# Designing a minibinder against an NTF2 fold immunity protein

The target is an NTF2 fold immunity protein domain-containing protein from Pseudomonadota: MIGNTGYVMRESRGSPFSQIRFKMEGCSMMTDEIATATSAFSHFSSKMKRWNEHFYPLMVQDAEEAAGHAIAELGPIFESHVWPDAVRSVERLNSPSAGLPSDYDPENDVIEEANLQSSTCVLLVQSNTGFKDKFRYTLKKRGGEWKLFRRDLFLDDTGKWRSHHI

The starting design is a helical minibinder of 77 residues: MLTEEELVKKLEEILELRIAGSPKAYEKWAELGKELVEEYGSEEKAFEARKEALKKVSGNPELRAEGFREYYQKVNS

Structure prediction before any mutation:
Amino acid sequence: MIGNTGYVMRESRGSPFSQIRFKMEGCSMMTDEIATATSAFSHFSSKMKRWNEHFYPLMVQDAEEAAGHAIAELGPIFESHVWPDAVRSVERLNSPSAGLPSDYDPENDVIEEANLQSSTCVLLVQSNTGFKDKFRYTLKKRGGEWKLFRRDLFLDDTGKWRSHHI
Amino acid sequence: MLTEEELVKKLEEILELRIAGSPKAYEKWAELGKELVEEYGSEEKAFEARKEALKKVSGNPELRAEGFREYYQKVNS
Repeated sequence: MIGNTGYVMRESRGSPFSQIRFKMEGCSMMTDEIATATSAFSHFSSKMKRWNEHFYPLMVQDAEEAAGHAIAELGPIFESHVWPDAVRSVERLNSPSAGLPSDYDPENDVIEEANLQSSTCVLLVQSNTGFKDKFRYTLKKRGGEWKLFRRDLFLDDTGKWRSHHI
Repeated sequence: MLTEEELVKKLEEILELRIAGSPKAYEKWAELGKELVEEYGSEEKAFEARKEALKKVSGNPELRAEGFREYYQKVNS
């Protein structure tokens, strides 16, 4: 809502105040949405780290025995945090992988940039563990909810992004 | 002792596995770390050899080398 921008139009034509108000309101709304999208990503990352910590030692002990339980617990995490049409979202559900270090690590991962365009939020995240990869996450808002839609891996030898499974 | 060319090839294979999302990337990384320490006689020399070779396969060889050292220490502690 333009907040009863009669302030803008009360003068007539081309008042700079109307543009300033719209811009300020747009910036505030965009900031709130970025915070909400970032929080959704952080919640997903936290659940994935806990899933990884639980299943990695079980998979090392007996991967075949652990796999069914790992899939069963991963499913609800993806249902809550990843869109069903997300890009390359089924690979981990079909062949779960856990490791040391965790692929998601909210305590050490750094969100370096967040860019909002309409109902899409793109996060640039620097991993500070393992291979120390840079990832790009695309989140989409649908029905008031922010969930993951894709993850891309930065190829630091070419400067290009490659689609990567979630 | 591995030549620089052989080391570069091993690093390329590991990074290709990582790009593909294969869980084998970390397994191969750990194996290479152990091999290099044995070949070079010290972790310090193994680290420098890895860093030099990474210059041929990564746009950020220092960061990758640091990650490998940290991972190797974690797996072996």

The site consists mostly of target loops. Binder helices 1 and 2 surround the target's F131, while helix 4 reaches L100, P101, K132, D133 and D156. Nearby, target strands present L153, L155 and R162. Every residue mentioned with a number above 77 belongs to the target, and the rest belong to the binder.

Each trial is compared with the parent sequence, the best design up to that point. All structures and binding effects are computed, and experiments would be needed to confirm them.

## The charged surroundings of F131

Trial 1 makes R64I in helix 4. R64 forms salt bridges with the target's D133 and D156 and a hydrogen bond to the F131 backbone. The mutation is predicted to diminish binding. I64 rests against F131, but the binder shifts, gaining backbone hydrogen bonds toward R88, H164 and H165 while Y26 loses its bond to F131. Nonpolar contact seems a poor substitute for arginine's polar network.

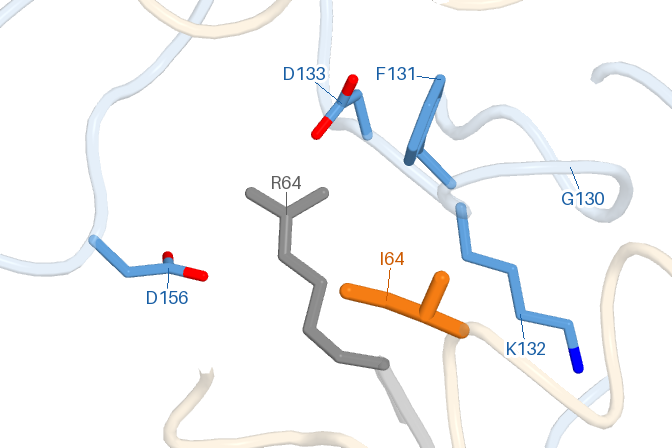
R64I beside target F131, D133 and D156, with the old side chain in gray, the new one in orange and target residues in blue. Dashes in these pictures mark polar contacts in a single prediction; the text goes by what most predictions agree on, which may be fewer bonds.

Trial 2 combines L15F+R18Y+R64L. In helix 1, L15 and R18 both touch F131, and R18 pairs with D103 and D133; R64 holds its aspartates as before. Predicted binding falls sharply, and the binder cannot be placed reliably. Removing both arginines from an acidic patch is a plausible cause, although the three effects cannot be separated.

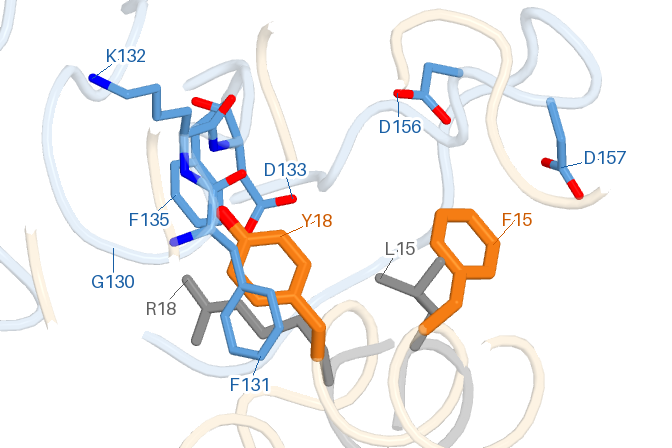
R18Y and L15F near target F131 and D133, with the variant overlaid on the parent's position.

## The edges near L100 and H165

Trial 3 makes K74L near the end of helix 4, where lysine lies against the target's L100. This change is predicted to boost binding, and the variant becomes the parent sequence. L74 keeps the contact, and W29 in helix 2 now also touches G130. Leucine probably suits a nonpolar neighbor better than a charged side chain does.

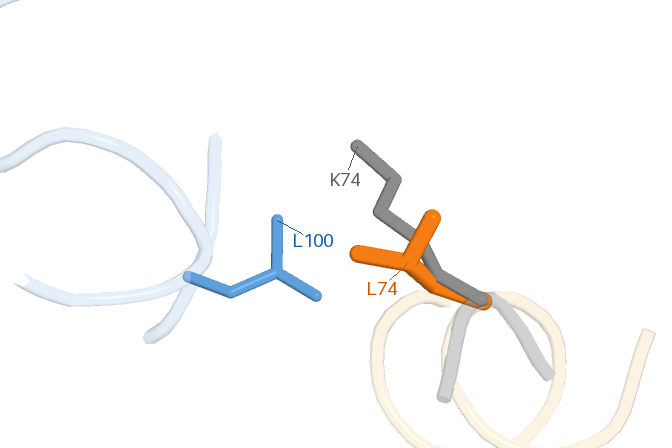
K74L next to target L100.

Trial 4 places G21D in the loop after helix 1, where glycine only grazes H164 and H165. The expected result is much weaker binding. D21 contacts both histidines and hydrogen bonds to H165, but L74 leaves L100 and G59 loses a hydrogen bond to D156. Fitting a side chain here may pull the binder away from more valuable contacts.

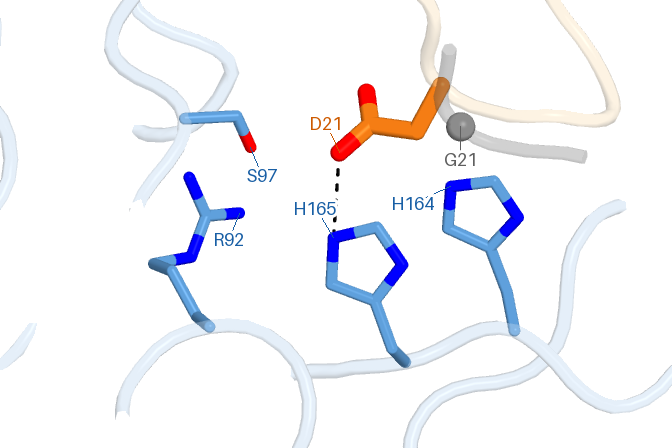
G21D with target R92, S97, H164 and H165.

## The face spanning L100 to D156

Trial 5 tests R18M+Y26W+Y71F. R18 pairs with D103 and D133. Y26, in helix 2, contacts P101, G130 and F131 and hydrogen bonds to the F131 backbone, while Y71, in helix 4, touches P101 and bonds to the L100 backbone. The set is predicted to diminish binding greatly, and no dependable complex emerges. It removes a charge and both hydroxyls while adding bulk, and any of these could be responsible.

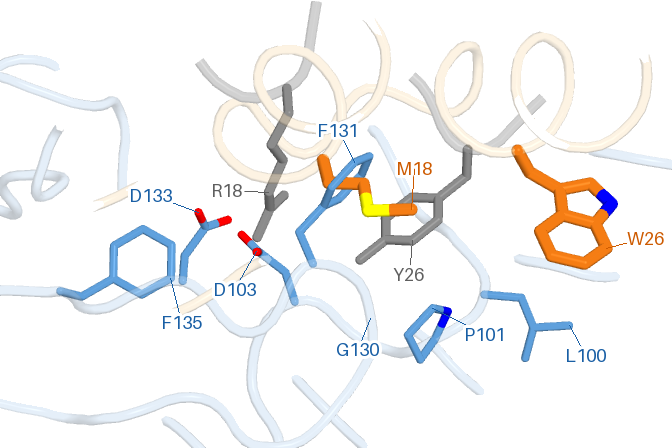
Y26W and R18M near target P101, D103, F131 and D133, with the variant superimposed on the parent.

Trial 6 makes L74P, replacing the leucine that meets L100. Computed binding drops steeply. The binder adopts a different orientation, in which P74 has no lasting target contact. Proline lacks the amide hydrogen a helix needs, so it may distort the end of helix 4.

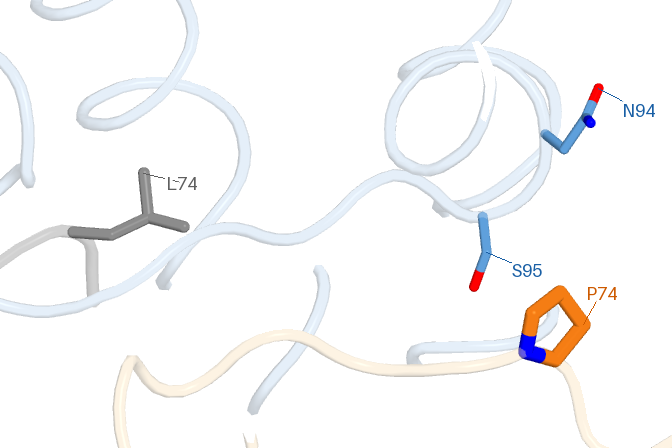
L74P with target N94 and S95, the earlier binder overlaid on the variant's position.

Trial 7 introduces R64Y at the arginine linking D133, D156 and the F131 backbone. A large loss of binding is predicted, with no trustworthy placement of the binder. Like isoleucine, tyrosine cannot form salt bridges, and its rigid ring may also be hard to accommodate.

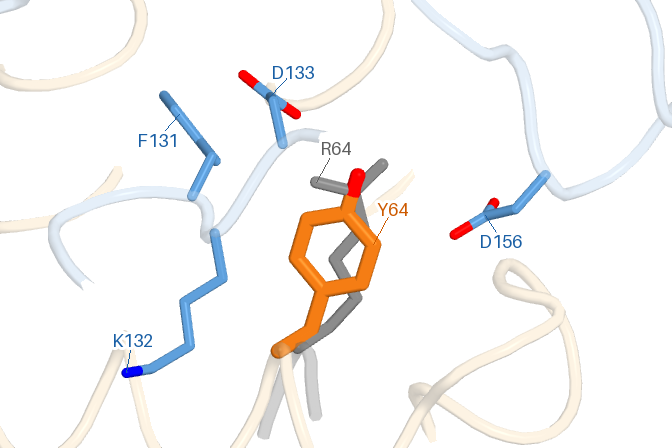
R64Y among target F131, K132, D133 and D156.

Trial 8 makes Y26F, removing the hydroxyl that bonds to the F131 backbone from the ring that contacts P101, G130 and F131. This is predicted to diminish binding substantially. F26 keeps all the ring contacts and loses the hydrogen bond. That bond may matter in this parent, although so small a structural change does not fully explain so large an effect.

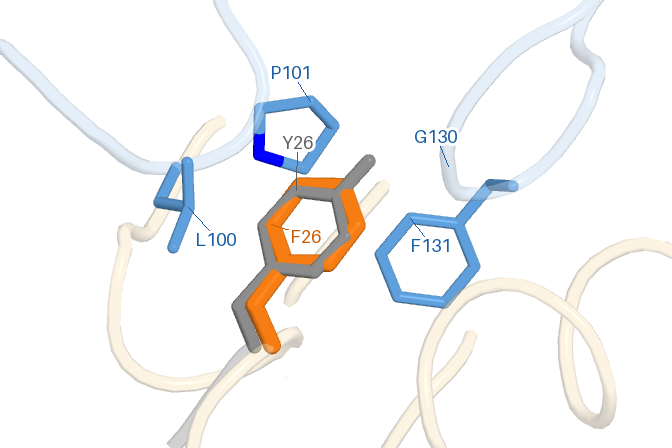
Y26F beside target L100, P101, G130 and F131.

Trial 9 joins G59Y+G67D+E70D. G59, in the loop before helix 4, hydrogen bonds through its backbone to D156. Within that helix, G67 skims G130 and K132, and E70 forms a salt bridge with K132. Binding is expected to be far weaker, and the complex has no well-defined arrangement. Side chains at the glycines could crowd the target, and the shorter D70 might miss K132, but no single cause is isolated.

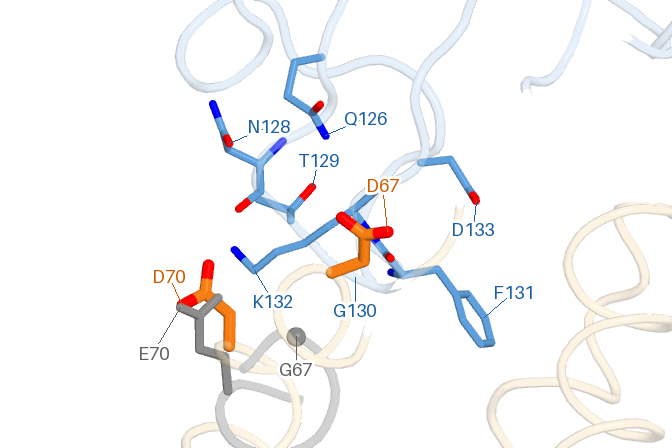
E70D and G67D near target G130, F131 and K132, with the variant aligned to the parent's position.

Trial 10 makes G59A alone, adding a methyl group where the binder backbone meets D156. Predicted binding declines severely. A59 touches D156, but the backbone hydrogen bonds are gone. Glycine probably permits a close approach or loop conformation that even alanine disrupts.

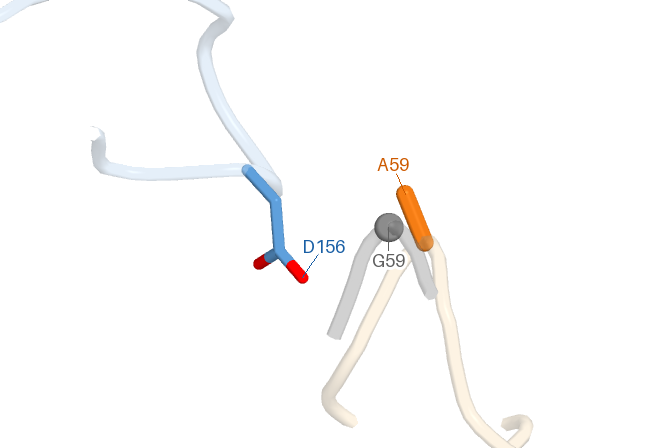
G59A next to target D156.

Trial 11 puts Y26R in place of the ring lying against P101, G130 and F131. The mutation is predicted to diminish binding strongly. R26 instead touches G99 and bonds to the P101 backbone. R18 gains contact with D133, but W29 loses G130 and G59 loses its bond to the D156 backbone. A flexible, charged chain seems unable to fill the ring's place.

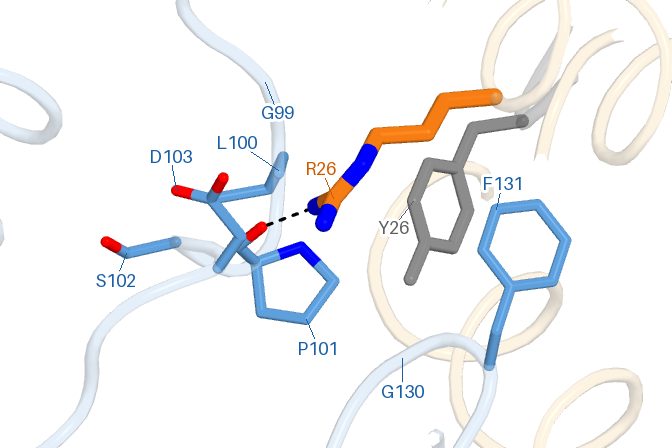
Y26R with target G99, P101, G130 and F131.

Trial 12 tests R18K+R64K+E70K, changing the arginines that engage D103, D133 and D156 and the glutamate paired with K132. The computed outcome is a major loss of binding. K18 keeps D133 but not D103, K64 retains only the bond to the F131 backbone, and K70 has no stable partner. The binder shifts, and Y26 loses its hydrogen bond to F131. Lysine may not reproduce arginine's branched hydrogen bonding, and K70 could repel K132.

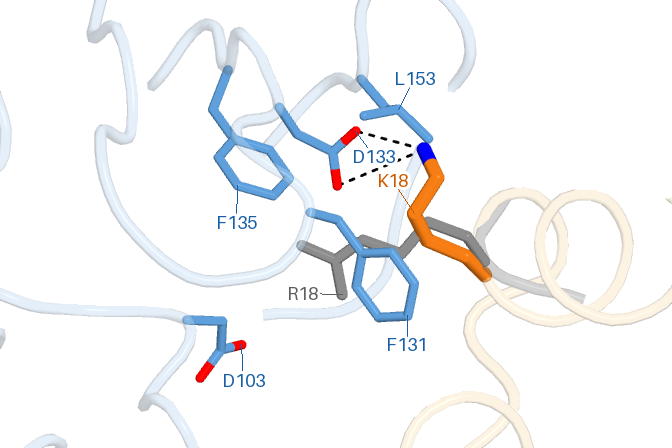
R18K near target D103, F131 and D133.

## Helix 1 and positions outside the interface

Trial 13 combines R18N+S22E+E39Q. R18 touches F131 and pairs with D103 and D133, whereas S22, in a loop, and E39, in helix 2, have no consistent target contact. Together they are predicted to boost binding, and all three enter the parent sequence. N18 still touches F131 and hydrogen bonds to D133, E22 and Q39 stay clear of the target, and W29 loses G130. Position 18 evidently can do without its salt bridges, though the gain cannot be assigned to any one mutation.

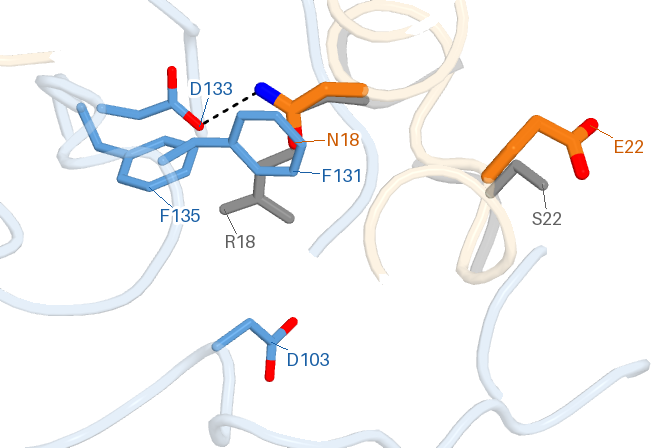
R18N and S22E, with target D103, F131, D133 and F135.

Trial 14 makes R50E in helix 3, at a residue with no regular target contact. Predicted binding improves, so E50 is carried forward. It too lies outside the interface, although W29 regains G130. The contacts do not readily explain the gain, which may reflect an indirect effect on the binder's fold or charge.

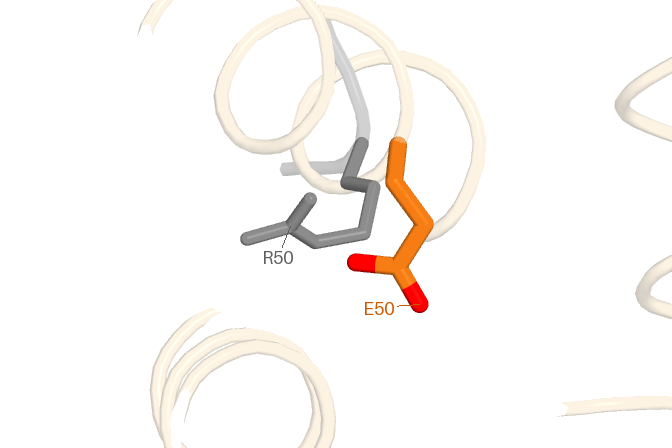
R50E, with no target residue close enough to be drawn.

## The rim around F131

Trial 15 makes Y26F in the current parent, where Y26 still contacts P101, G130 and F131 and bonds to the F131 backbone. This time predicted binding is essentially unchanged, and the parent keeps tyrosine. As in trial 8, F26 preserves the ring contacts without the hydrogen bond. The hydroxyl's value therefore appears to depend on the rest of the sequence, for reasons the contacts leave unclear.

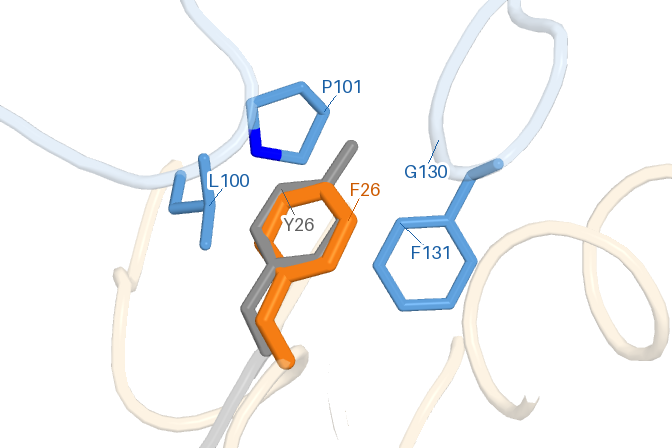
Y26F among target L100, P101, G130 and F131.

Trial 16 tests N60S+L63Q+E66N. Loop residue N60 brushes D156; in helix 4, L63 rests against K132 and E66 only just reaches it. The combination is predicted to diminish binding drastically, leaving the binder's position uncertain. Losing leucine's cover of the lysine chain, a nearby negative charge or support for the start of the helix could each contribute.

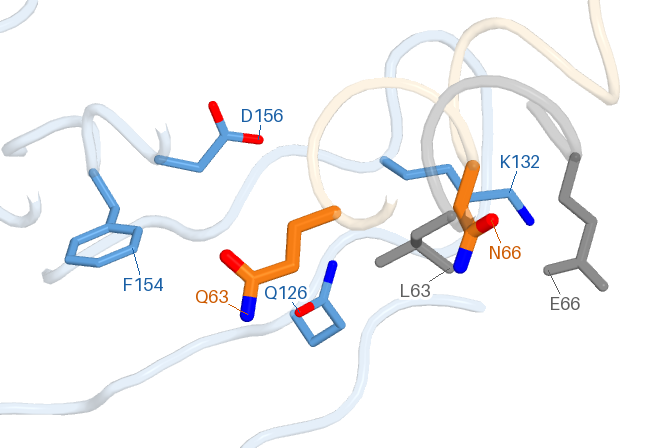
L63Q and E66N near target Q126, K132 and D156, with the variant overlaid on the parent.

Trial 17 makes L15Y+I19L+N60R. L15 touches F131, and N60 lightly meets D156. I19, in helix 1, contacts L153, L155 and R162 and bonds through its backbone to H164. Computed binding weakens. Y15 still touches F131, but L19 loses R162 and H164. R60 gains a salt bridge with D156 and hydrogen bonds to Q126 and the K132 backbone, yet sits near the positive K134, and G59 loses a bond to D156. The new interactions apparently fail to repay these costs.

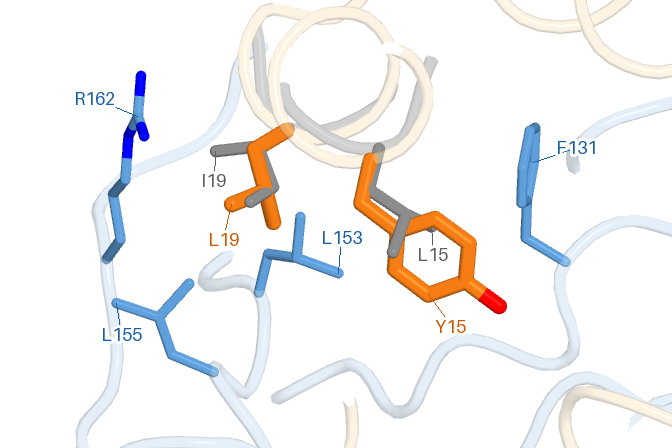
I19L and L15Y with target F131, L153, L155 and R162.

Trial 18 makes L74I, at a leucine that no longer touches the target consistently in this parent. Predicted binding stays about level, and leucine is retained. I74 makes only glancing contact with L100, suggesting that this edge position accepts either aliphatic shape.

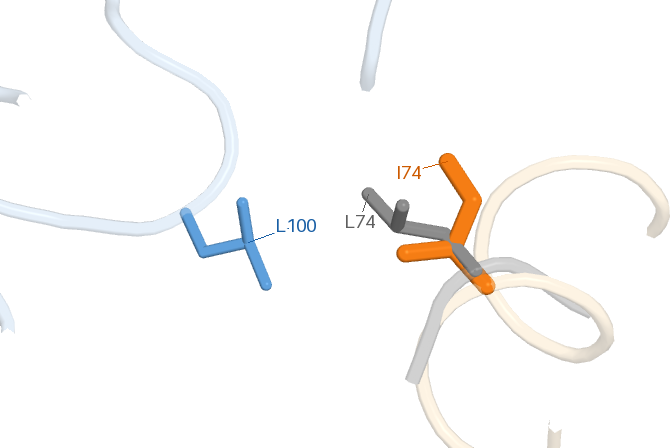
L74I next to target L100.

## What the target asks of a binder

The best design comes from trial 14 and carries R18N+S22E+E39Q+R50E+K74L: MLTEEELVKKLEEILELNIAGEPKAYEKWAELGKELVEQYGSEEKAFEAEKEALKKVSGNPELRAEGFREYYQLVNS

It is predicted to bind far better than the starting design, and its interface is modelled with confidence.

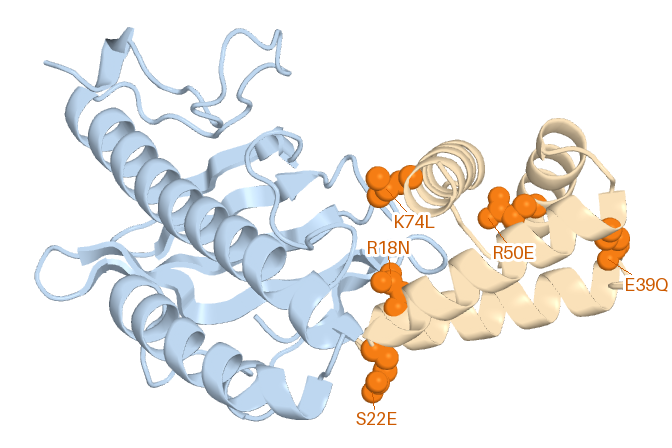
The final complex, with the target in pale blue, the binder in pale orange and side chains that differ from the start as orange spheres.

The predictions favor a largely nonpolar pocket around the target's F131, built from binder I14, L15, A25, Y26 and W29, with N18 also bonding to D133. Position 26 does best with an aromatic ring, and tyrosine is safer than phenylalanine. They also favor arginine at 64, facing D133 and D156, and glycine at 59, whose backbone meets D156 alongside S58.

Supporting contacts come from I19 on the strands, L63 and E70 at K132, and Y71 on P101, although these positions were only mutated in combinations. Leucine or isoleucine suits position 74, and glutamate is favored at 50, away from the interface.

The predictions argue against replacing R64, adding a side chain at 59, and placing aspartate at 21, arginine at 26 or proline at 74. New contacts at the margins tend not to help when they disturb the hold on F131 and D156.